The target is a helitron-like helicase from Hamiltosporidium, or possibly a single domain of it. Its binding site combines beta strands with the helices and loops around them.

Target sequence: MKQKYQDAMAIVRKYGKPDLFITMTCNPNYAEISENLDANEKRENRPDLVDRVFREKHKALMADIIKNKIFGKVKAYCYVIEFQNRGLPHAHILITLEAILSHAMQH

The starting design is a 93-residue minibinder: DEEEELRAIVKRKAAELKKQGYSDKEIVKRLAKEAKTALDAFFILEYWTDNAPEDSANIVIIILPELAERAKKYFGRLEKENKDYGVQILIPN

Computed backbone of the complex, before any changes:
Amino acid sequence: MKQKYQDAMAIVRKYGKPDLFITMTCNPNYAEISENLDANEKRENRPDLVDRVFREKHKALMADIIKNKIFGKVKAYCYVIEFQNRGLPHAHILITLEAILSHAMQH
Amino acid sequence: DEEEELRAIVKRKAAELKKQGYSDKEIVKRLAKEAKTALDAFFILEYWTDNAPEDSANIVIIILPELAERAKKYFGRLEKENKDYGVQILIPN
């Protein structure tokens, strides 16, 4: 617990205070979880499935932020994924954006 | 140390608001308005992940006011298009 916050604070010291601070918690009702449980299974018996579905959801969010630049160019980011808090995975995500420059006159 | 003291302060403030009958959603909203540092944000979101019911918002964001409109646009669309997401956006003063 304390070590992951120290790693995040090292990023803050190097790149400054984050512009976005996001926590993403696994939704136990994700359709991809329930669709892949057998009739006799409960999600508590399939942490491998839960973790896999969460990682895909987290990856999609990060791709939107980093690759698709929905908030603009990213200067620095880090994340920590925890798997044991209340039994559901969650991620803490810190994002520092590049300063947005005025559009340059290129003509 | 200073981190544990701040964590304890955030937890104490949350407990006081809970005694007053505020929901966890309203508690984190109120705490985020007064957030000054990255550690404030960490401990507020830690409170959320530790205490919120499983059927509550599963994406909670603390974001600077100047970025709020972009966040509302993206996450608002995400929430409308995917019932699997519940989003709460918190804006410090």

The binder's strand, around V60 and I62, pairs with the target strand carrying F21 and T23. Its third helix covers those same target residues and reaches Y5, while its fourth helix rests against target F71. All structures and binding changes here come from computer prediction, with none measured in the lab. Each candidate is made from the current lead, which at first is the starting design.

In the L45N variant, predicted recognition of the target is far poorer. L45, on the binder's third helix, lies against target F21 and T23, and with asparagine there the model cannot place the binder reliably. A polar amide is probably a poor match for this greasy surface.

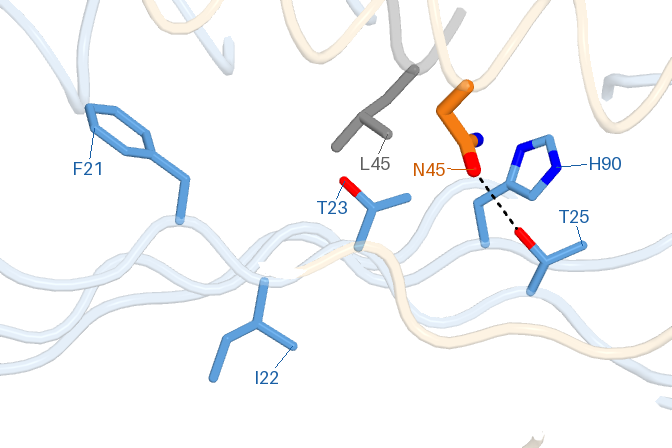
L45N near target F21, I22, T23, T25 and H90, with the old side chain gray, the new one orange and target residues blue. Dashes in these pictures mark polar contacts in a single prediction; the text goes by what most predictions agree on, which may be fewer bonds.

With A52D, the binder's computed affinity falls sharply, and again no dependable complex emerges. Binder A52 sits in a loop and has no lasting contact with the target, so the contacts do not explain why a negative charge here is so costly.

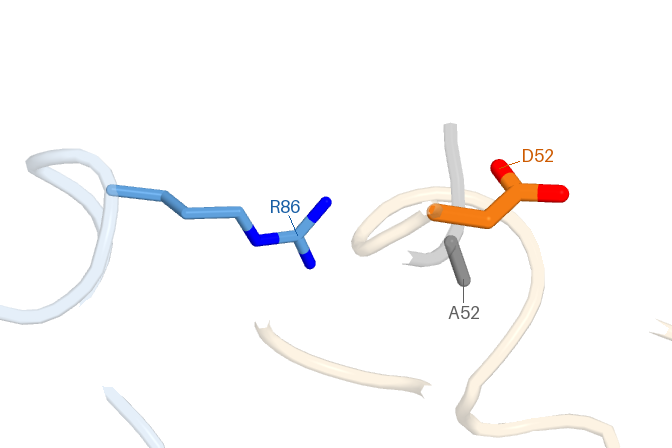
A52D near target R86, with the variant laid onto the earlier design's pose.

Per the model, L45A probably impairs recognition of the target. Alanine still touches target F21 and T23, and the penalty is smaller than with asparagine. Staying nonpolar seems to help, but a methyl group likely fills too little of the space that leucine occupied.

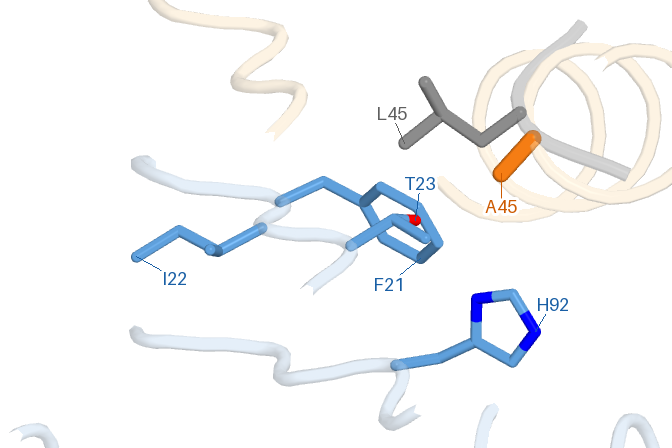
L45A beside target F21, I22, T23 and H92.

When I62V is introduced, the modelled complex is weaker. Binder I62 makes a backbone hydrogen bond with target F21, whereas valine only grazes D19 and L20. The backbone bond from binder N58 to target T25 also goes, as does the contact of binder I61 with target I22. Removing one methyl group appears to loosen the strand pairing.

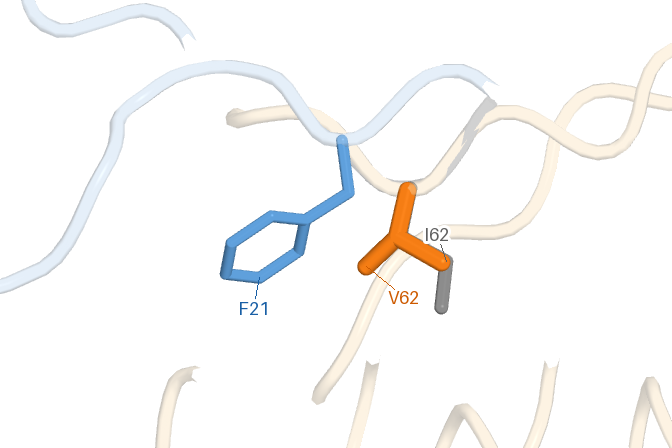
I62V beside target F21.

The R70K variant is set against the current lead, still the starting design, and its predicted binding is superior. On the fourth helix, arginine leans on target F71 and hydrogen bonds to its backbone. Lysine keeps only the packing, while binder L64 gains a backbone bond to target D19. The slimmer charged group may let the neighboring loop settle differently. This candidate becomes the current lead.

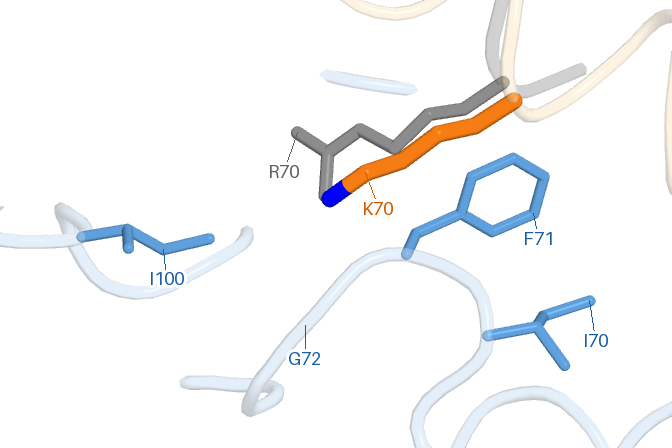
R70K among target I70, F71, G72 and I100.

In the V60H variant, modelled recognition is much poorer. This strand position keeps its backbone bond to target T23, but contacts shift elsewhere. Binder A41 and F42 reach target L94 and C78, while binder E54 loses target P28 and its salt bridge to R43. Histidine is bulkier and less suited to a strand than valine, and may push the binder into a worse fit.

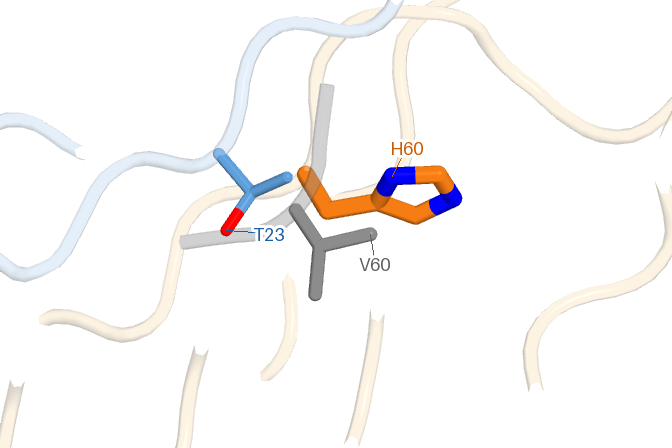
V60H beside target T23.

With A41V, the expected affinity drops steeply. Alanine on the third helix sits against target F21, and valine touches L94 as well. However, binder A38 comes away from F21, and binder E54 from target P28 and R43. The extra bulk probably acts as a wedge where the helix needs to lie close.

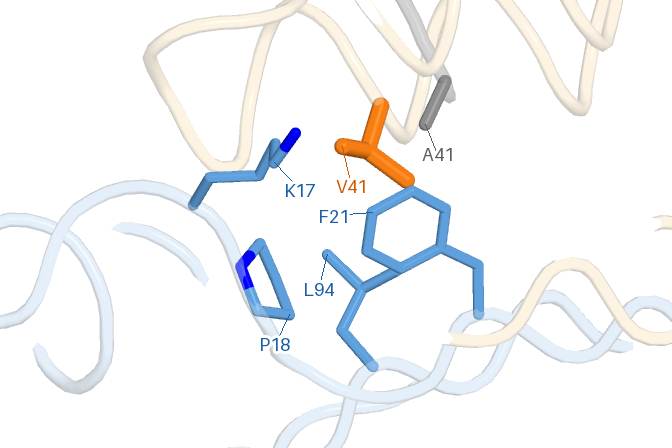
A41V among target K17, P18, F21 and L94.

The model suggests that I62L impairs recognition. Unlike valine, leucine preserves the backbone bond to target F21, although binder A38 loses its contact with that residue. Since both close relatives fall short, the position may need isoleucine's particular combination of size and branching near the backbone.

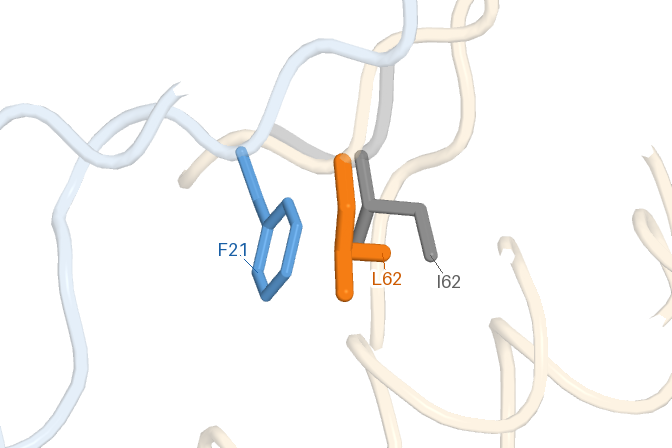
I62L beside target F21.

When A41I and E46P are introduced together, the predicted complex is far weaker. Isoleucine still meets target F21, and proline rests on target H92, which glutamate only brushed. Binder R7 gains a hydrogen bond to target Y5, but binder E54 loses its partners and L64 its backbone bond to target D19. Crowding at 41 and a helix-disrupting proline at 46 are both plausible causes, and this candidate cannot separate them.

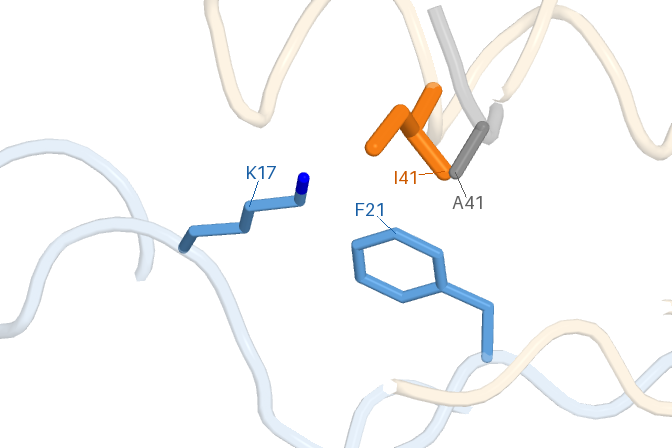
A41I beside target K17 and F21.

A candidate carrying I9E and L64P is, by prediction, a better binder than the current lead. Position 9, on the first helix, has no persistent target contact before or after. Proline at loop position 64 gives up the backbone bond to target D19 and only skims D19 and L20. Binder A32 now meets target K17 and F21, and A41 reaches P18, while binder A38 and E54 lose contacts. Proline may usefully stiffen the loop, but neither replacement can be credited alone. Both are carried forward.

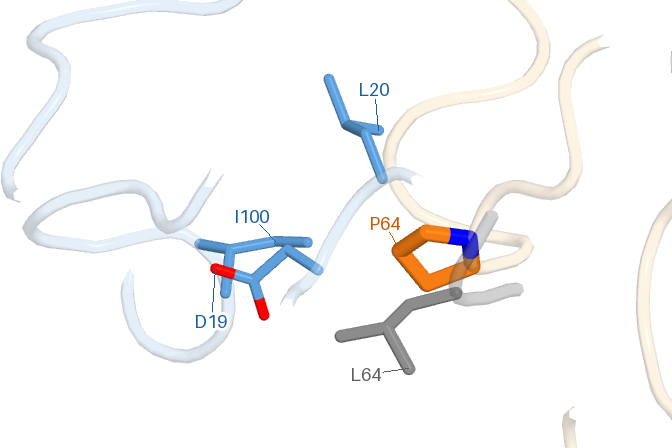
L64P near target D19, L20 and I100.

In the T37S variant, computed recognition is intact. Threonine in this binder loop lightly touches target G16, K17 and P18, and serine makes no consistent contact. Those glancing touches seem to count for little, and the current lead stays as it is.

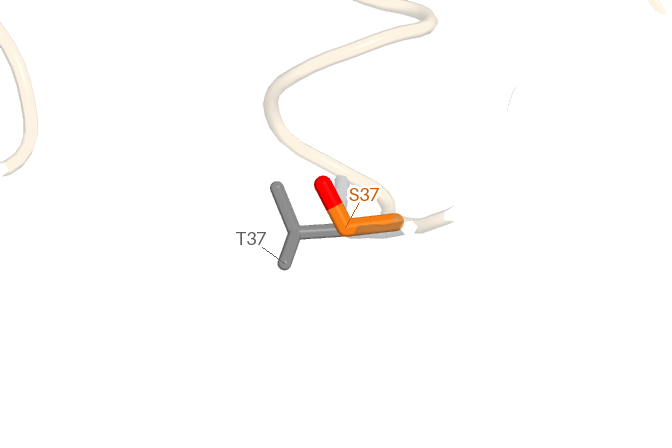
T37S, with the old binder laid onto the new pose and no target residue close enough to draw.

With R7L and F75L, predicted affinity stays about where it was. Binder R7 had brushed target Y5, and binder F75 had rested on target L61, but neither leucine holds a target contact. Meanwhile, binder K36 and A38 take over from A32 at target K17 and F21. Neither original side chain looks essential in this pairing, and the replacements are not kept.

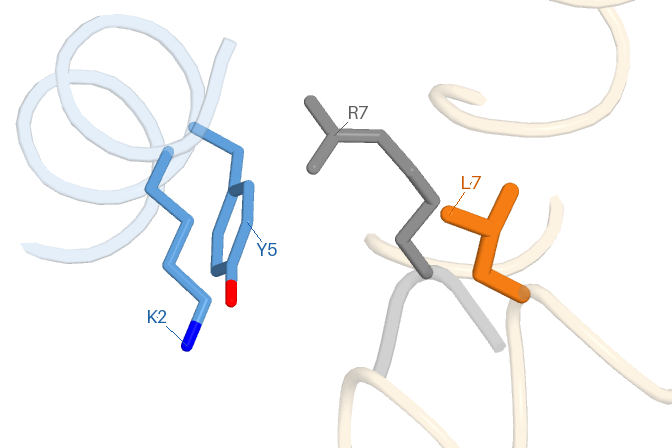
R7L near target K2 and Y5.

Per the model, I63A probably leaves recognition intact. Isoleucine on the binder strand lies against target L20, while alanine scarcely reaches D19 and L20. Binder A38 replaces A32 at target K17 and F21, and binder E54 regains its salt bridge to target R43. Side-chain shape seems to matter less here than next door at 62. The current lead retains I63.

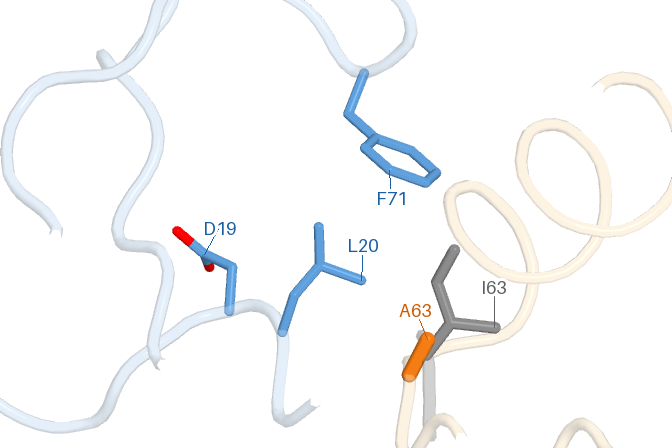
I63A near target D19, L20 and F71.

When A41L is introduced, the computed complex is much weaker. Leucine touches the same target residues as alanine does in the current lead: P18, F21 and L94. Farther along the helix, though, binder F42, F43 and L45 lose target C78, Y5 and I22, respectively. As with valine, a larger side chain seems to lever the helix out of place.

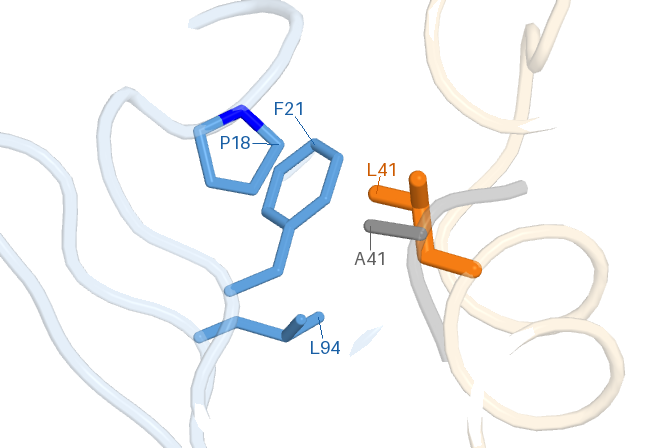
A41L among target P18, F21 and L94.

Set against the current lead, the E3G variant shows superior predicted binding. Glutamate on the first helix lies against target M1 and Y5, whereas glycine hardly touches Y5. Binder D1 gains a hydrogen bond to Y5 and A38 returns to target F21, while binder A32 lets go of K17 and F21, and A41 of P18. Removing the side chain may give the binder's N-terminus room to settle. E3G joins the current lead.

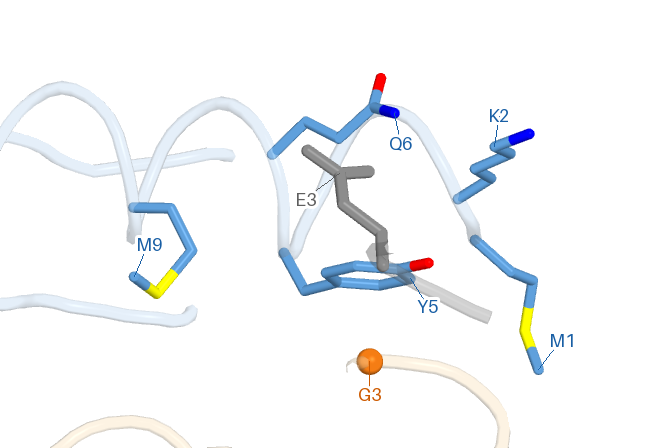
E3G near target M1, K2, Y5, Q6 and M9.

The candidate with L45W and A71N is predicted to be a far worse binder than the current lead. Binder L45 had covered target F21, I22 and T23, and binder A71 had sat against target F71. After the replacements, the model finds no trustworthy arrangement. Tryptophan may be too large, asparagine too polar, or both.

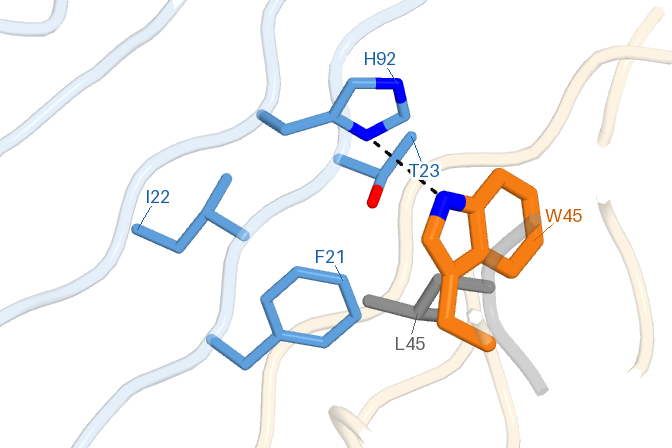
L45W beside target F21, I22, T23 and H92.

In the E66I variant, modelled recognition is essentially unchanged. Glutamate on the fourth helix only just reaches target I100, and isoleucine packs against it. This added hydrophobic contact brings no evident benefit, so the replacement is not kept.

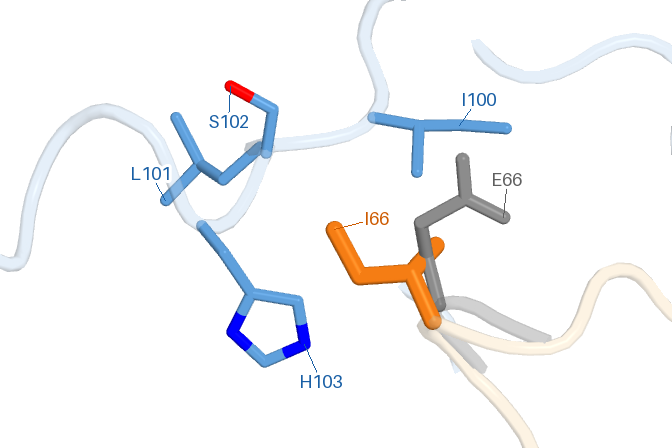
E66I near target I100, L101, S102 and H103.

The best design overall carries E3G, I9E, L64P and R70K. It is predicted to bind far better than the starting design, and its interface is modelled with confidence.

Final sequence: DEGEELRAEVKRKAAELKKQGYSDKEIVKRLAKEAKTALDAFFILEYWTDNAPEDSANIVIIIPPELAEKAKKYFGRLEKENKDYGVQILIPN

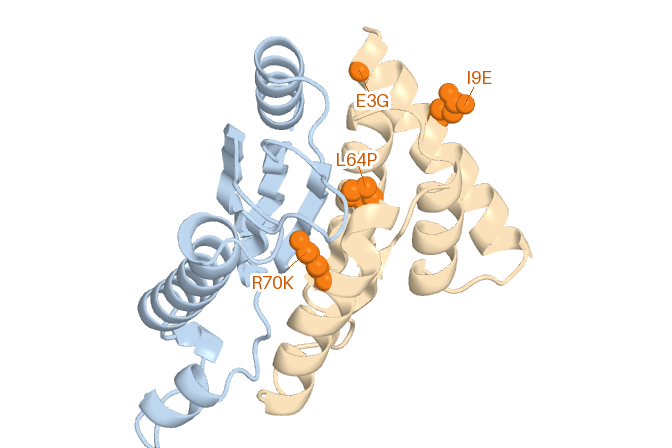
The final complex, with the target pale blue, the binder pale orange and side chains that differ from the start as orange spheres.

The predictions favor a binder that pairs its backbone with the target's F21 to T25 strand, through N58, V60 and I62, and lays a helix closely over it. They prefer valine at 60 and isoleucine at 62, both branched near the backbone. On the helix they prefer a small alanine at 41 and a medium-sized, nonpolar leucine at 45. Around this core, binder L39, F42 and F43 gather at target Y5, while K70 and A71 rest on target F71. Lysine at 70, glycine at 3 and the pairing of E9 with P64 are all favored, and binder positions 37, 63 and 66 tolerate the replacements tried.

The changes to avoid, according to the model, are extra bulk at 41, a small or polar residue at 45, aspartate at 52, histidine at 60 and even conservative swaps at 62. On this target, a close fit of helix and strand appears to matter more than an added contact.